# A helical minibinder against a 3-keto-disaccharide hydrolase domain

The surface this binder covers consists of several strands and the loops around them, where tryptophans lie among polar and charged side chains. It belongs to a bacterial 3-keto-disaccharide hydrolase domain-containing protein. The binder has 71 residues and meets it mainly through the first of two helices.

Target sequence: MKRFLFLSITLALAAGAYADEAKTVGRVELFNGQNLEGWKTFLPDEKADPEETWSVKDGVIHCSGDPVGYLRTTRGYENYTLYFEWRFPGKGGNSGVLLHGSEPDQVWPKSIEGQLESGNAADLWVIGGADFAEHTNPDDRRVPRREASNEKPLGEWNAYKVVCDGDTIELYVNGLLQNRATECTETKGFIGFQSEGAPIEFRNLYLEPIRK

Starting binder: MSDDLTIEEKIDAVEQAIYFVERKLQSLNRRADDDDDSEADRITRARDAAILEAALPELRQLFAELKAQQQ

This is the structural model for those sequences.
């Protein structure tokens, strides 16, 4: 009994890592529609109340855009297709999805960003020493989207599909491939969403594992 | 205070500053094409962009110097 229990605990830790990969065989809900379980906030202003910046109402994550910071998964992920929807409920502004993020938490953490700024969705940005082959100008952190913007009008929901497959990231906006990063230096890590000056909303966040 | 920072910490701080400047310039330059802007708003954005454009090469030079010290 104790030997089987110990083996089960040890196997659970290894199976925990294994189960995270096996759990990602099917659809994994990142957002439960009710609260931010499985997420943490980082706001460098220690006096800021995270609930004033990040809240959940009627199946929607609301970000005020102030102060600057991010909401991120507590777990790291690799080899997945990420799906989420976003909209700017007012005038447009800036935000981004942080991919393959690593500690320490800071503004901004080492990561590759799929931008969400209105008009610039799917621009790629390198942060904190993260990099990829298409970033050929070391004086510029940005690699612009490859196609004309196909964002919906402000106030309407856009769909983002992010394919993180090994060392490759592909960004699709509303079904159109807008950008691709290859030979990424980071291939796993947390997924985050920026608070960066403007109210923005997110919903229907989930991922589907990519079998390796 | 900067004397207490490691080279890696200095590099990170300067890179974050460059990121914020580049990000702000992207935003300022996009909004410059918005026909709904007041004249005062256009003047303010142009002034802000000019200040940041002047600062950016200096930040990039500092970053390059810090990276060279890592060798």
């Amino acid at each position: 009994m104790k030997r089987f229990l110990f083996l089960s605990i040890t196997l659970a830790l290894a199976a925990g890592a294994y189960a995270d990969e096996a759990k990602t065989v099917g659809r994994v809900e990142l957002f439960n529609g009710q609260n931010l379980e499985g997420w943490k906030t980082f706001l460098p202003d220690e006096k800021a109340d995270p609930e004033e910046t990040w809240s959940v109402k009627d199946g929607v994550i609301h970000c005020s855009g102030d102060p600057v910071g991010y909401l991120r998964t507590t777990r790291g992920y690799e080899n997945y297709t990420l799906y989420f929807e976003w909209r700017f409920p007012g005038k447009g502004g800036n935000s981004g999805v942080l991919l393959h993020g690593s500690e320490p938490d800071q503004v901004w953490p080492k990561s590759i960003e799929g931008q969400l700024e209105s008009g610039n969705a799917a621009d790629l940005w390198v942060i904190g020493g993260a990099d990829f082959a298409e970033h050929t100008n070391p004086d510029d952190r940005r690699v612009p989207r490859r196609e004309a913007s196909n964002e919906k009008p402000l106030g309407e929901w856009n769909a983002y599909k992010v394919v993180c497959d090994g060392d490759t990231i592909e960004l699709y906006v509303n079904g159109l491939l807008q950008n691709r990063a290859t030979e990424c230096t980071e291939t796993k890590g947390f997924i985050g969403f920026q608070s960066e000056g403007a109210p923005i909303e997110f919903r229907n966040l989930y991922l589907e594992p990519i079998r390796k | 205070m900067s004397d207490d920072l490691t080279i890696e910490e200095k590099i990170d701080a300067v890179e974050q500053a460059i990121y914020f400047v580049e990000r702000k310039l992207q935003s300022l330059n996009r909004r410059a094409d918005d026909d709904d802007d007041s004249e005062a708003d256009r003047i303010t954005r142009a002034r802000d962009a000019a200040i940041l454009e002047a600062a950016l090469p200096e930040l990039r030079q500092l970053f390059a110097e810090l990276k060279a010290q890592q060798q």

Every structure and binding outcome here comes from computation, and none from measurement. Each design is compared with its parent, the best design up to that point. Mutations are always in the binder.

## The middle of helix 1

We begin with Q26N. The binder's Q26 hydrogen-bonds to target Q115 and D123 and rests against N120. Relative to the parent, predicted binding deteriorates sharply, and the variant cannot be placed reliably. Asparagine keeps the amide but is one carbon shorter, so it may fall short of these partners.

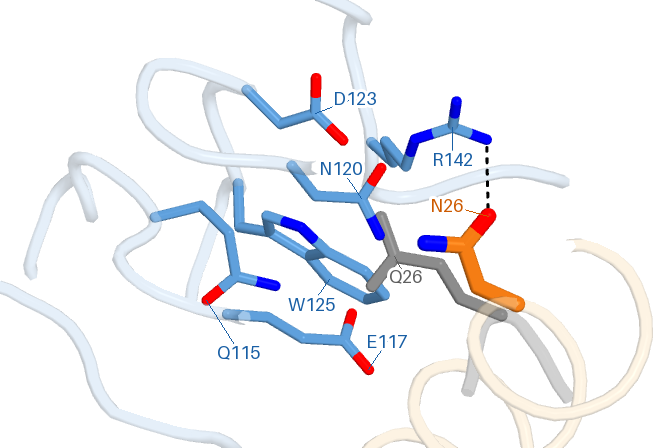
Q26N near target Q115, N120 and D123, with the old side chain gray, the new one orange and target residues blue. Each close-up shows one of several predicted models, with close polar atoms joined by dashes; the discussion ignores those that don't recur across predictions.

Next is Y19E. The binder's Y19 lies against target W108, W125 and I127 and hydrogen-bonds to E113 and Q194. The variant is predicted to bind far less strongly than the parent, with no dependable binding geometry. Glutamate probably fails to replace the ring's nonpolar surface, and it would bring a negative charge toward E113.

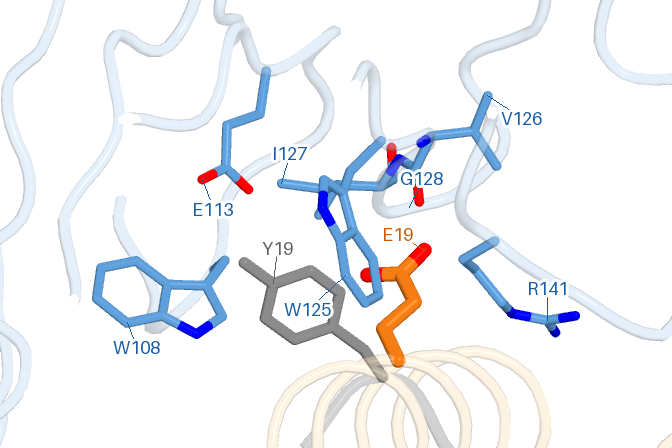
Y19E, overlaid on the parent's pose, with target W108, E113, W125 and I127.

R23D changes an arginine that forms salt bridges with target E113 and E196, hydrogen-bonds to N94, Q194 and the S95 backbone, and touches Q115 and W125. In the prediction, this design greatly underperforms the parent, and its position on the target is uncertain. A short acid is unlikely to span this network or suit the two glutamates.

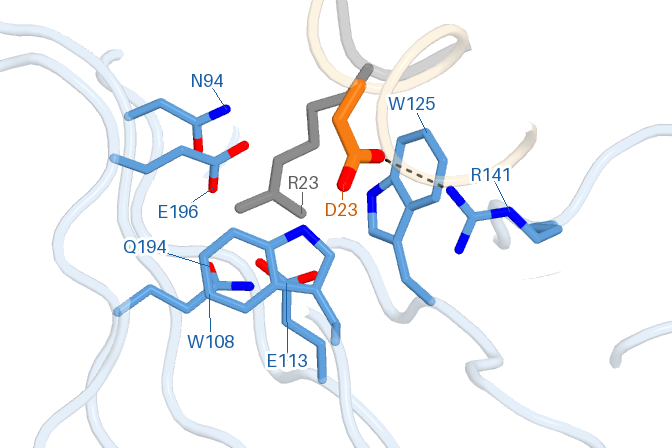
R23D with target N94, E113, W125, Q194 and E196.

E22L replaces a glutamate that contacts target W125, D140 and R141. It hydrogen-bonds to the R141 backbone, but its charge sits close to the like charge of D140. The result is a predicted gain over the parent. L22 nestles against W125 and R141. Removing the repulsion while offering nonpolar surface to the tryptophan plausibly outweighs the lost hydrogen bond. E22L is carried forward.

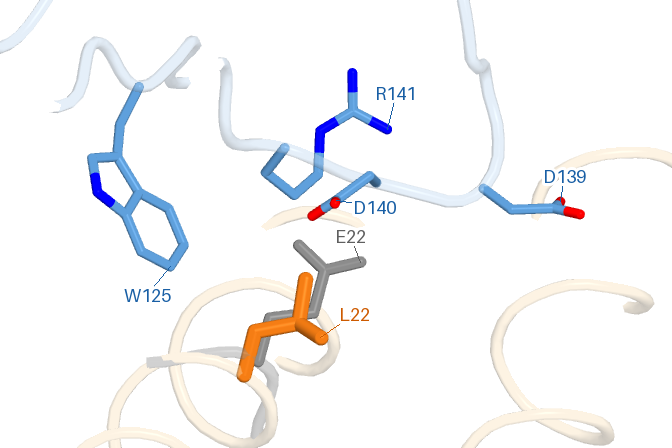
E22L with target W125, D140 and R141.

Y19M puts methionine in place of the tyrosine that touches target W108, W125 and I127 and bonds to E113 and Q194. Modelled binding moves steeply downward from the parent, and no trustworthy pose emerges. Nonpolar character alone seems insufficient: like glutamate, methionine lacks the flat ring and its hydroxyl.

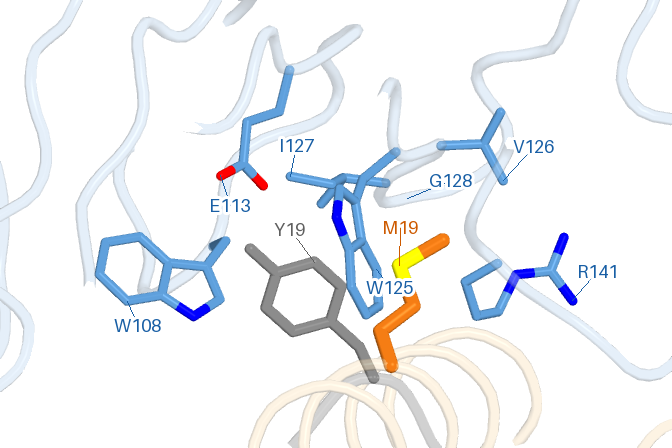
Y19M, overlaid on the parent's pose, with target W108, E113, W125 and I127.

In F20T/S27N, the outgoing F20 leans on target V107 and W108, while S27 only grazes E117. Carrying both mutations, the binder is predicted to be stronger than its parent. T20 just brushes W108, whereas N27 hydrogen-bonds to N94 and E196. Elsewhere, binder Y19 gains contact with target R141, Q26 bonds to E117, and R30 meets G93. The new polar contacts may explain the gain, but neither mutation is tested alone. Both join E22L in the parent.

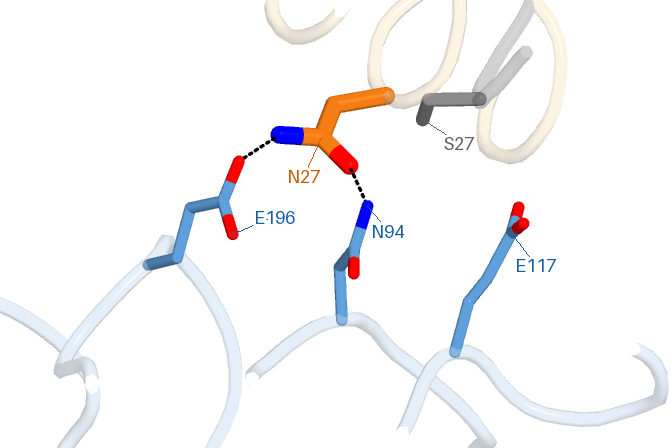
S27N with target N94, E117 and E196.

## The arginines and their neighbors

R30H/R60V alters both helices. Binder R30 forms a salt bridge with target E117, bonds to the S118 backbone and touches G93. R60, on helix 2, contacts D139 and bonds to its backbone. Predicted binding falls far below the parent's, and the complex is poorly defined. Both replacements are shorter and largely uncharged, which could break these contacts, but we cannot apportion the loss.

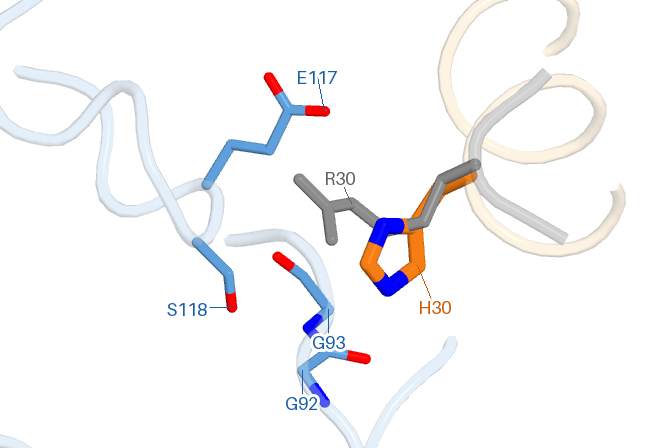
R30H, overlaid on the parent's pose, with target G93, E117 and S118.

R23Y/R60W substitutes aromatic residues for two arginines. R23 pairs with target E113 and E196 and bonds to N94 and Q194, while R60 holds the D139 backbone. This variant is expected to bind much less strongly than the parent, and it finds no convincing placement. Tyrosine, like aspartate earlier, cannot make the salt bridges of R23, although R60W may also contribute.

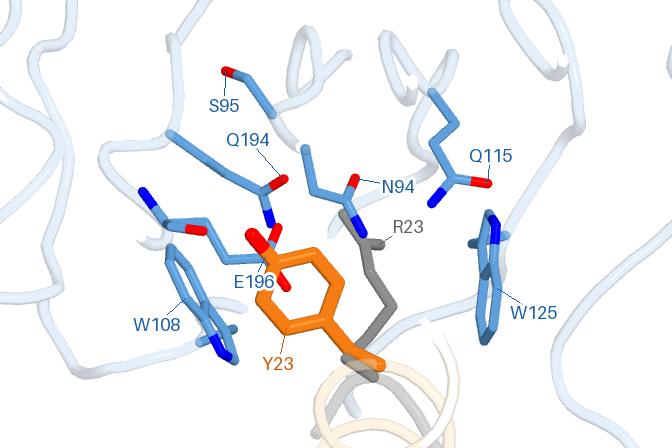
R23Y, overlaid on the parent's pose, with target N94, Q115, W125, Q194 and E196.

Q26M acts on a glutamine that now hydrogen-bonds to target N94, Q115 and E117. The design trails the parent by a wide predicted margin, without a reliable pose. Methionine has similar length but no amide. Read alongside Q26N, this suggests that the position needs both reach and hydrogen bonding.

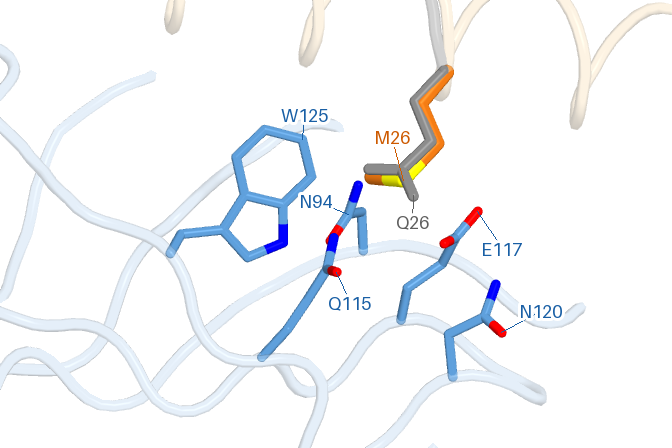
Q26M, overlaid on the parent's pose, with target N94, Q115 and E117.

Y19M returns on the present parent, where Y19 touches target R141 as well as W108, W125 and I127, and still bonds to E113 and Q194. The result is a large predicted loss. The binder adopts a different pose, with M19 against target F31 and N32. The move suggests that the tyrosine helps hold the helix at its original site.

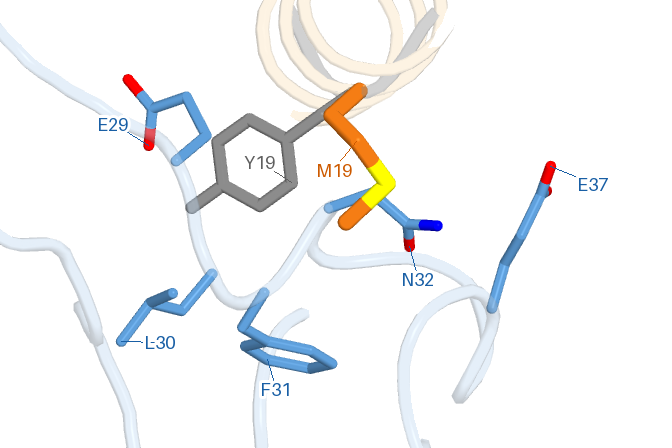
Y19M with target F31 and N32, and the parent superimposed on the variant's pose.

R23Y/Q26L changes neighboring helical turns. R23 bridges to target E113 and E196, and Q26 bonds to N94, Q115 and E117. Computed binding drops far beneath the parent's, leaving the arrangement unresolved. The pair removes a charge and an amide from one polar network, a likely cause, though their separate effects are unknown.

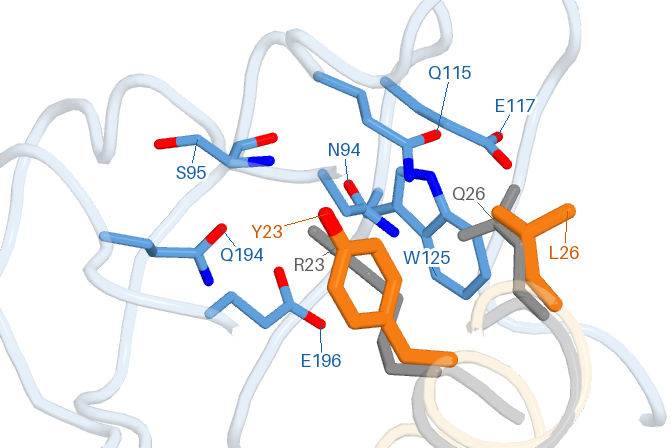
R23Y/Q26L, overlaid on the parent's pose, with target N94, Q115, E117 and E196.

## The N-terminal part of helix 1 and the connecting loop

Q16K replaces a glutamine that lies against target W108 and hydrogen-bonds to its backbone. Carrying lysine, the binder is predicted to be far weaker than the parent, and no credible complex results. Lysine may be unable to reproduce the amide's bonding geometry, and its charge may be poorly accommodated.

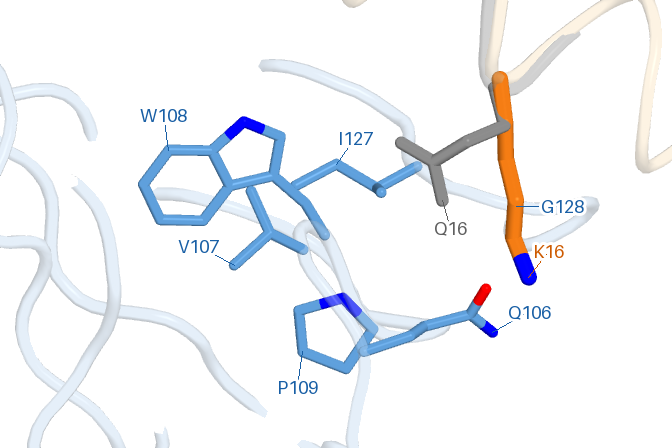
Q16K, overlaid on the parent's pose, with target V107, W108 and G128.

E15D shortens an acid that bonds to the target's G129 backbone and forms a salt bridge with R141. Relative to the parent, predicted binding improves. D15 keeps both interactions and adds close contact with G128 and R141. Binder D12 also gains a salt bridge with target K110, and L22 touches D140. The shorter side chain may let the helix sit closer to the glycine loop. E15D is carried forward.

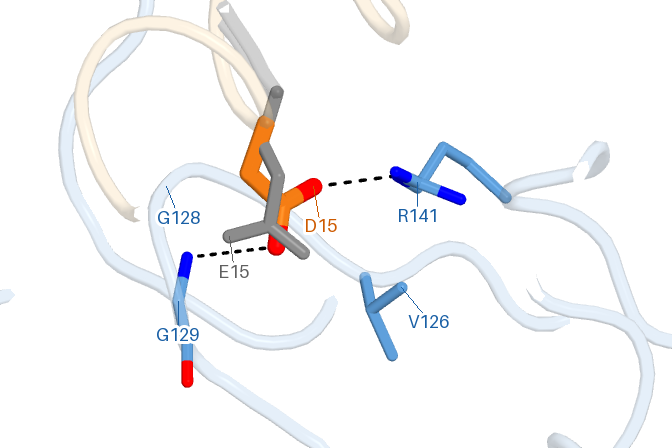
E15D with target G128, G129 and R141.

A13I enlarges a helix 1 residue that has no persistent contact with the target. The variant is predicted to bind less strongly than the parent. I13 makes no lasting contact either. D15 gains a bond to the target's G128 backbone, but both D12 and D15 lose their packing against G128, and the salt bridge from D12 to K110 disappears. The effect looks indirect, perhaps a small shift of the helix.

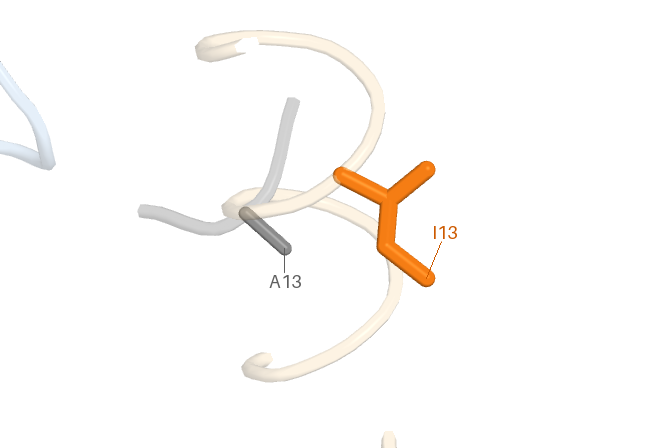
A13I, with no target residue near enough to be drawn.

D35S changes a residue in the binder's loop that has no stable partner on the target. This design roughly matches the parent in predicted binding. S35 likewise stays free of the target, which probably explains the indifference. The parent is retained.

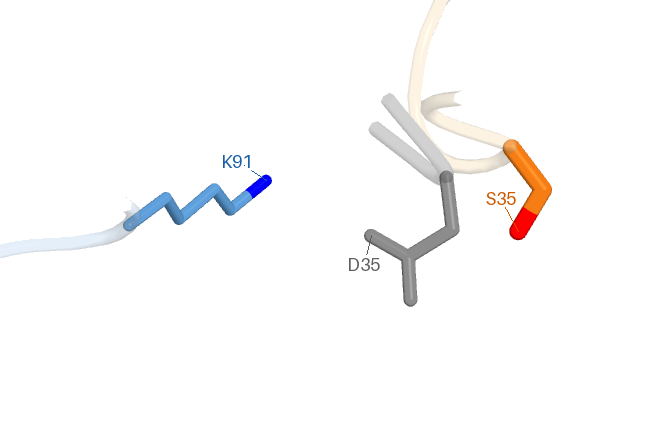
D35S with target K91.

## What this target wants from a binder

The best design carries E15D/F20T/E22L/S27N. It has a confidently modelled interface and is predicted to bind far better than the starting binder.

Final binder: MSDDLTIEEKIDAVDQAIYTVLRKLQNLNRRADDDDDSEADRITRARDAAILEAALPELRQLFAELKAQQQ

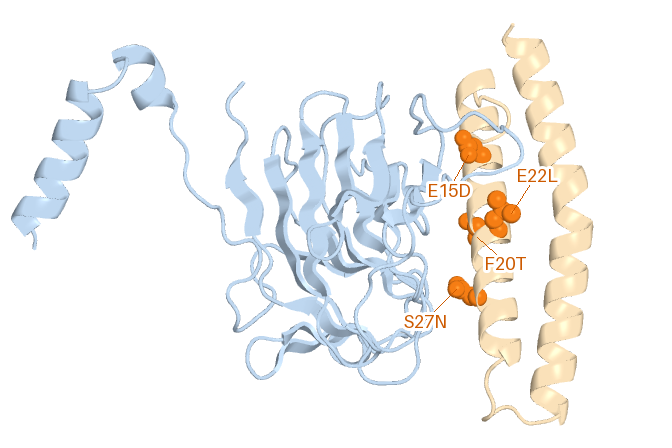
The final complex, with the target pale blue, the binder pale orange and side chains that differ from the start as orange spheres.

The predictions favor a central pair on helix 1: tyrosine at 19, against target W108, W125 and I127 with bonds to E113 and Q194, and arginine at 23, paired with E113 and E196. Around them, they favor glutamine at 16 for the target backbone at V107 and W108, and glutamine at 26 for N94, Q115 and E117. Leucine suits position 22 beside W125, and a short acid suits position 15 beside G129 and R141.

Threonine at 20 and asparagine at 27 are supported only as a pair, with N27 bonding to target N94 and E196. Binder R30 and R60 are worth keeping, though neither is changed alone. At the edges of the final model, binder D12 pairs with target K110, and D34 and D36 pair with K91.

The predictions argue against an acid at 22 near target D140, loss of the tyrosine at 19 or the positive charge at 23, a shorter or nonpolar residue at 26, and lysine at 16. Even positions without target contacts deserve care: serine is tolerated at 35, but isoleucine at 13 lowers predicted binding.